The target is the nucleotide-binding protein BBR47_25280 from Brevibacillus brevis: MSKESSFDIVSKVELAEVNNAIQTALKEIENRFDFKGSKSSISLEKEELVLVSDDDFKLSQVKDILLGKLVKRDVPIKNLDYGKIEPAAGGTVRQRAKLVQGIDKDNAKKINSIIKDTGLKVKTQIQDDQIRVTGKSKDELQQIINAIRKADLPLEVQFINYR

The starting binder is a nanobody, numbered sequentially along its chain: QVQLQESGGGLVQPGGSLRLSCTASESILILSSMGWYRQISGKERELVARIRISSDIADYSDSVKGRFTITRDNTKNTVYLQMNSLKRGDTAVYYCNAREYTESGTEDIWGQGTQVTVSS

Modelled complex:
Amino acid sequence: MSKESSFDIVSKVELAEVNNAIQTALKEIENRFDFKGSKSSISLEKEELVLVSDDDFKLSQVKDILLGKLVKRDVPIKNLDYGKIEPAAGGTVRQRAKLVQGIDKDNAKKINSIIKDTGLKVKTQIQDDQIRVTGKSKDELQQIINAIRKADLPLEVQFINYR
Amino acid sequence: QVQLQESGGGLVQPGGSLRLSCTASESILILSSMGWYRQISGKERELVARIRISSDIADYSDSVKGRFTITRDNTKNTVYLQMNSLKRGDTAVYYCNAREYTESGTEDIWGQGTQVTVSS
Repeated sequence: MSKESSFDIVSKVELAEVNNAIQTALKEIENRFDFKGSKSSISLEKEELVLVSDDDFKLSQVKDILLGKLVKRDVPIKNLDYGKIEPAAGGTVRQRAKLVQGIDKDNAKKINSIIKDTGLKVKTQIQDDQIRVTGKSKDELQQIINAIRKADLPLEVQFINYR
Repeated sequence: QVQLQESGGGLVQPGGSLRLSCTASESILILSSMGWYRQISGKERELVARIRISSDIADYSDSVKGRFTITRDNTKNTVYLQMNSLKRGDTAVYYCNAREYTESGTEDIWGQGTQVTVSS
């Protein structure tokens, strides 16, 4: 019986928090004079953000407002995978962003490589869309967490079940 | 669950300074953010300052910008609030807050609060 320590690496986007950020962003847009008469909107279709506005410039303003609200709610904005801006109905423009959920195979390989590069002897187990890391001490696990946080991953990860 | 312990509150004259500390029972590197809220008597609890652990980006309420500074020391699992140029309106109970990711979502963790009184 060992006194092993462990944690899980996950990457989750809470849809309820995204919806709350959207509502707050839309309220700001509604109240700003520079958006009066604008055809600006933000919606969430399943796990995809849909941004619509009058033109590319106004769309960028909508996006900045939304991103601010997402950050305030600790929504990982790195997990937004933006598509191209496209023409839309009524002379507007639209941009979609997918909400990346979980850790795919490519990102799991990158995370495992970061862990391996620490030189610390820990066990990693890929479990569906998350990674369990097990080691002999919390000091080792803290060093691994620090290495992961310093890495430039294309998504944001969270650490849960730390024991 | 991570537990939070505040210290550093007290009585200070207007224009004075205080430094609040909040120590977490586990590594703060597992948290999404840490920060300080305050409750002025008769008002709702409001954000004072918050630092995001992943990015080191800090947010401040407008009322404290330029006067308060939030910092962290990862090796001590501690977050500090340096409070300068204190005003009578800063009198409040100051609560440490942390946000932790769990399997079911994000949870707020609160300290017990520490009183700051600005009075002459």

Every structure and binding outcome here is a computed prediction, with no experimental measurement behind it.

Are the binder swaps L29F and I30G likely to strengthen binding? No, they probably weaken it greatly. In the starting design, these CDR1 residues rest against the target's N146 and Y162, respectively. The variant has no reliable pose, so its contacts are unknown. Glycine may remove useful packing and loosen the loop, but neither swap is tested alone.

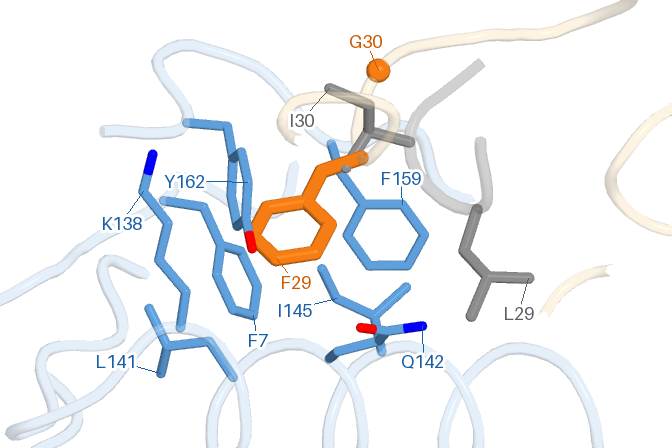
L29F and I30G laid onto the earlier pose near the target's Q142, I145 and Y162, with old side chains gray, new ones orange and target residues blue. Throughout, dashed lines are the polar contacts of just the one model drawn; some don't hold up in repeat predictions, and the text doesn't count them.

Is the predicted effect of L29F with E103S positive, negative or null? Negative. F29 keeps leucine's packing on the target's helical N146 and its backbone hydrogen bond to R149, and adds packing on R149. In CDR3, serine removes a like-charge approach to the target's D8, but gives up glutamate's hydrogen bond and packing with N161 for a backbone bond to K12. That may be a poor trade.

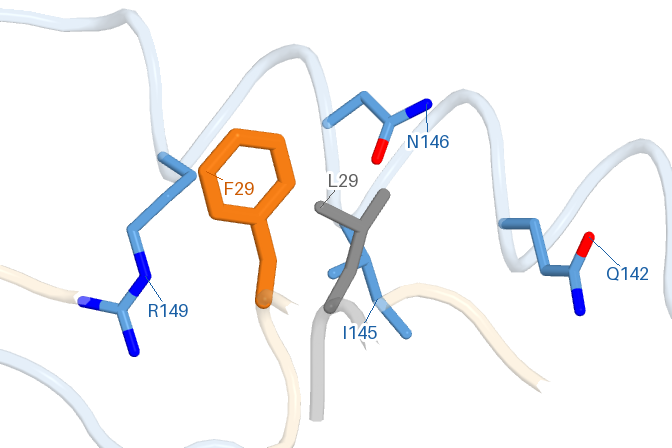
L29F beside the target's Q142, I145, N146 and R149.

E26R with R52D: good idea or bad idea for binding? A very bad one, by the prediction, and no dependable pose emerges. In the parent sequence, E26 in CDR1 forms a salt bridge with the target's K138, and R52 in CDR2 forms one with its D74. Reversing both charges would presumably turn two attractions into repulsions.

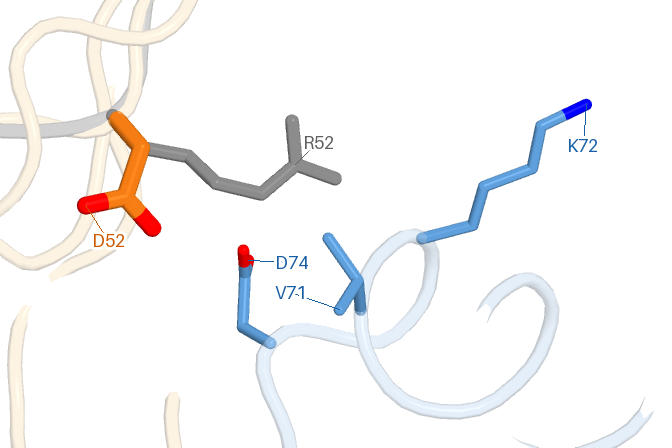
R52D laid onto the earlier pose near the target's V71, K72 and D74.

Could you tell me whether L29F with E103P is expected to improve or spoil binding? It is expected to spoil it badly, leaving no trustworthy pose. The variant with F29 and S103 does keep a pose, which points to the proline. It cannot make glutamate's side-chain hydrogen bond to the target's N161, and its ring may also distort CDR3.

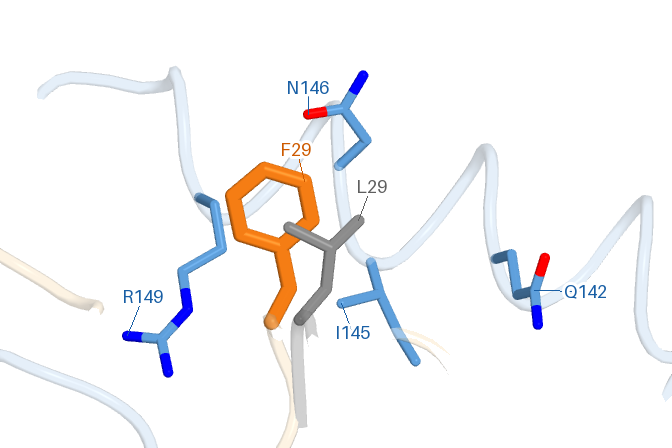
L29F with the target's Q142, I145, N146 and R149.

Is it true, as my colleague thinks, that the L29F and S54A variant binds more poorly than the parent sequence? No, predicted binding is comparable. F29 spreads across the target's I145, N146 and R149, and in CDR2, A54 rests on E156, which serine only grazes. The binder's S27, however, loses its packing on the target's Q142. The small changes may offset each other, and the starting design remains the parent.

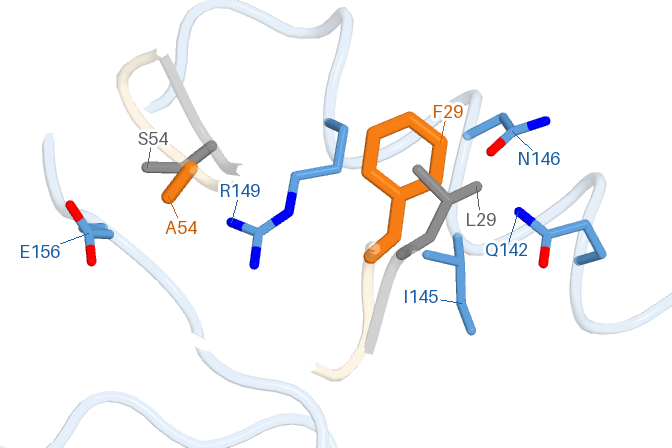
L29F and S54A near the target's I145, N146, R149 and E156.

Is E103W with G105N tolerated without loss of affinity? No, predicted affinity falls steeply, and the binder cannot be placed with confidence. In the parent's CDR3, E103 bonds to the target's N161, while G105 just brushes E14. Tryptophan may be too bulky here, or the turn may need glycine's flexibility.

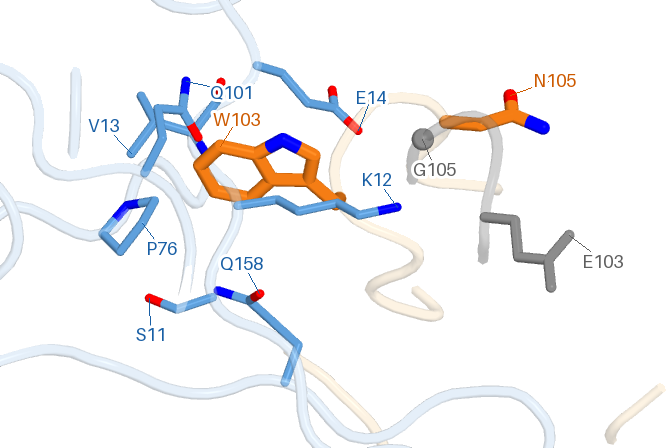
E103W and G105N laid onto the earlier pose near the target's K12, V13, E14 and Q158.

Are L29H and Y101F likely to strengthen binding? No, they probably weaken it. H29 keeps the backbone bond to the target's R149 and packs along I145, N146 and R149. In CDR3, F101 lies against the strand residue Q158, just as tyrosine does. The contacts do not explain the decline.

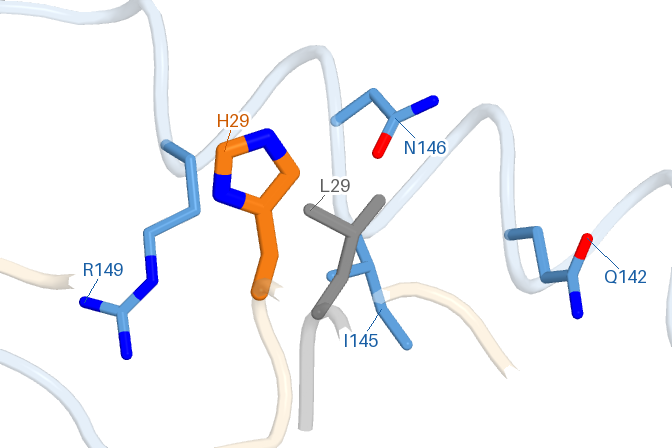
L29H against the target's Q142, I145, N146 and R149.

Is the modelled effect of L29F with T106Y positive, negative or null? Positive, and both swaps enter the parent sequence. In CDR3, threonine offers only a backbone hydrogen bond to the target's E14. Tyrosine packs against E14, E17 and D74 and bonds to D74's backbone, a plausible fit for a broad ring with a polar tip. The binder's S32 and S33 also gain contact with D74, while F29 again adds packing on R149. The new contacts cluster around D74, though this round does not separate the swaps.

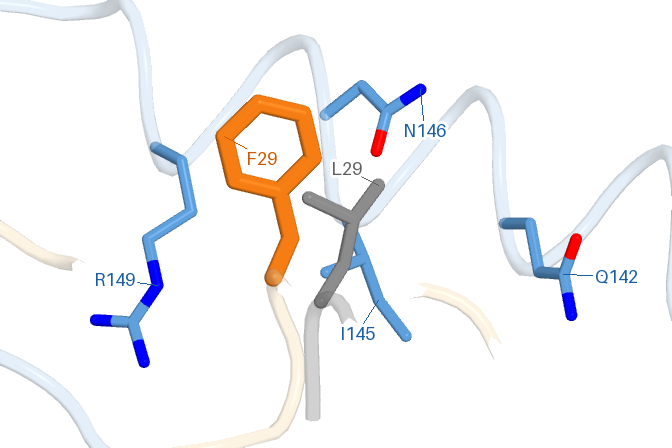
L29F alongside the target's Q142, I145, N146 and R149.

S27Y with F29V: good idea or bad idea? Good idea, as predicted affinity rises, and both are carried forward. Serine at 27 touches only the target's Q142, whereas tyrosine lies along K138, D139 and Q142 and hydrogen-bonds to D139. The smaller V29 trades packing on N146 and R149 for the hydrophobic I145, keeping the backbone bond to R149. Together they seem to fit this helix better, even though the binder's R52 loses its salt bridge to D74.

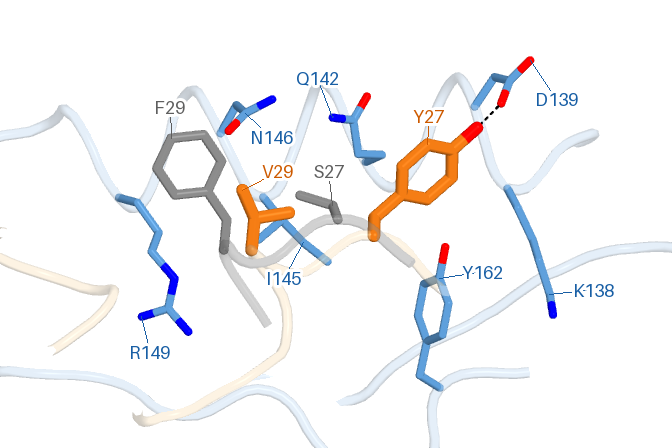
S27Y and F29V by the target's K138, D139, Q142, I145 and R149.

Would you expect Y27N with S54F to improve or spoil binding? The prediction is that they spoil it. N27 bonds to and packs on the target's Q142 but no longer reaches K138 or D139. F54 gains packing on R149, E156 and V157, yet the binder's L31 loses its backbone bond to R149, and the binder's R72 ends up near that same positive residue. These costs may outweigh the added packing.

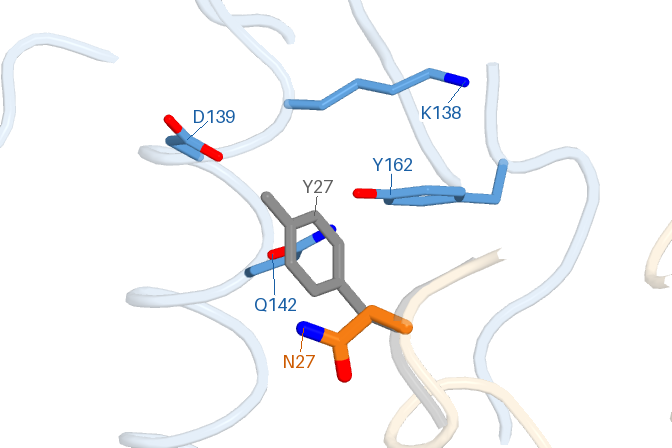
Y27N near the target's K138, D139, Q142 and Y162.

Is my colleague right that Y27H with S33N binds more poorly than the parent sequence? Yes, according to the prediction. H27 hydrogen-bonds to the target's D139 and Q142 but loses tyrosine's packing on D139. In CDR1, N33 keeps serine's bond to D74, while the binder's S32 and R50 lose their packing on the target's D74 and K72. Preserving hydrogen bonds apparently does not make up for a looser fit.

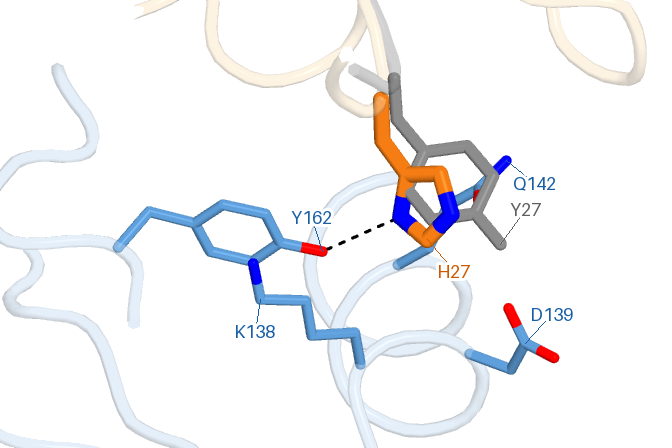
Y27H beside the target's K138, D139, Q142 and Y162.

Are L31N and S33K tolerated without loss of affinity? No, a large loss is predicted, with no credible pose. In the parent's CDR1, L31 bonds through its backbone to the target's R149, and S33 bonds to D74. Lysine might seem a natural partner for aspartate, but it may be too long for this spot, or leucine may be needed to support the loop.

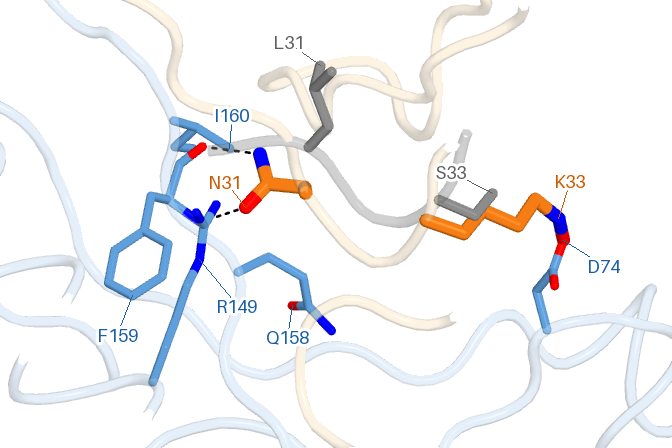
L31N and S33K near the target's D74, R149, Q158, F159 and I160.

Are Y27K and Y106R likely to strengthen binding? No, they probably weaken it greatly. R106 forms salt bridges with the target's E14 and E17, but the tyrosine's packing there is gone. K27 retains only Q142 and sits next to the target's positive K138, which loses its salt bridge to the binder's E26. The new charge pairs seem unable to replace the two rings.

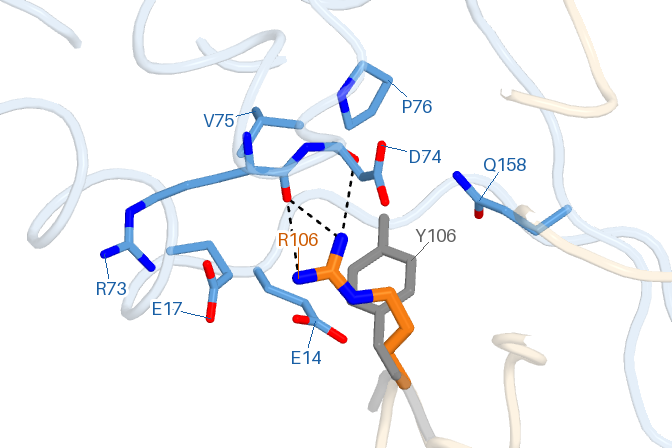
Y106R among the target's E14, E17, R73 and D74.

Is the computed effect of I30T with G105L positive, negative or null? Strongly negative. T30 loses isoleucine's packing on the target's Y162 and merely skims F159 and I160. L105 finds no stable partner, where glycine lightly touches E14. The whole binder shifts, breaking its E26 salt bridge to K138 and its Y27 bond to D139. Either less hydrophobic packing at 30 or more bulk at 105 could be responsible.

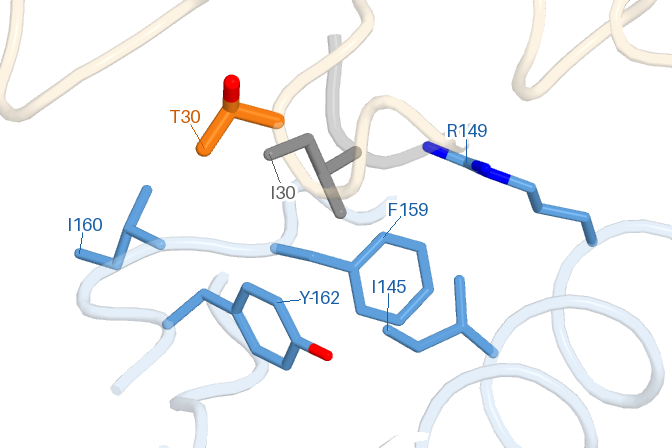
I30T near the target's I145, F159, I160 and Y162.

Y101F with Y106V: good idea or bad idea? Bad idea, since predicted binding drops sharply. In the current parent, Y101 packs on the target's V10, K12, E14, Q158 and I160 and hydrogen-bonds to E14. Phenylalanine, lacking the hydroxyl, keeps only Q158. V106 makes no lasting contact, and the binder's S33 loses its bond to D74. Both positions appear to need reach and a polar end on this acidic surface.

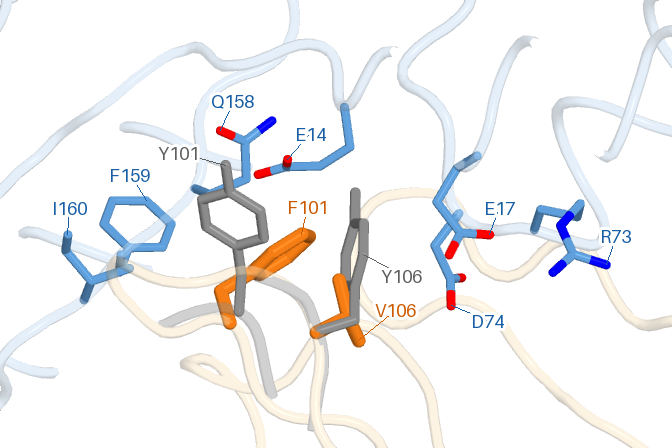
Y101F and Y106V by the target's E14, E17, D74, Q158 and I160.

Could you tell me whether S54Q with Y101K is expected to improve or spoil binding? It is expected to improve it, and both swaps are kept. Where serine hardly reaches the target, Q54 packs on R149 and E156 and hydrogen-bonds to R149's side chain and backbone. K101 gives up V10 and K12 but still packs on E14, Q158 and I160, and replaces the hydrogen bond to E14 with a salt bridge. Both long, polar-tipped side chains seem well matched, although their separate shares are unknown.

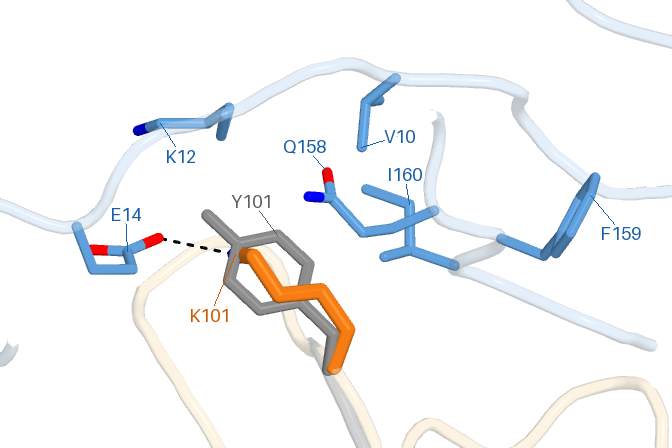
Y101K near the target's K12, E14, Q158 and I160.

Which design comes out best? This last one, which carries S27Y, L29V, S54Q, Y101K and T106Y and is predicted to bind far better than the start: QVQLQESGGGLVQPGGSLRLSCTASEYIVILSSMGWYRQISGKERELVARIRIQSDIADYSDSVKGRFTITRDNTKNTVYLQMNSLKRGDTAVYYCNAREKTESGYEDIWGQGTQVTVSS

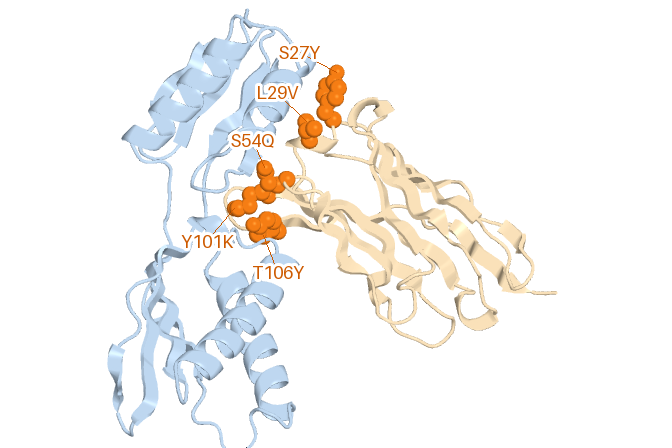
The final complex, with the target pale blue, the binder pale orange and the side chains that differ from the start as orange spheres.

What does this target want from a binder? Along its helix from K138 to R149, the predictions favor an acidic side chain at binder position 26, tyrosine at 27, a compact hydrophobic residue at 29 and glutamine at 54. They also favor keeping I30 against the target's Y162 and L31 with its backbone bond to R149.

Around the target's acidic E14, E17 and D74, they favor the binder's arginines at 50, 52 and 99, lysine at 101 and tyrosine at 106. Small residues at 33 and 105 are best retained, as is E103, which bonds to the target's N161 despite lying near D8.

The predictions disfavor reversing salt-bridge charges, replacing the tyrosines at 27 and 106, shrinking I30, and putting proline or bulk into the CDR3 tip. Because all swaps come in pairs, these preferences for single positions remain inferences. The recurring theme is a side chain that both packs against the target and ends in a suitable polar group.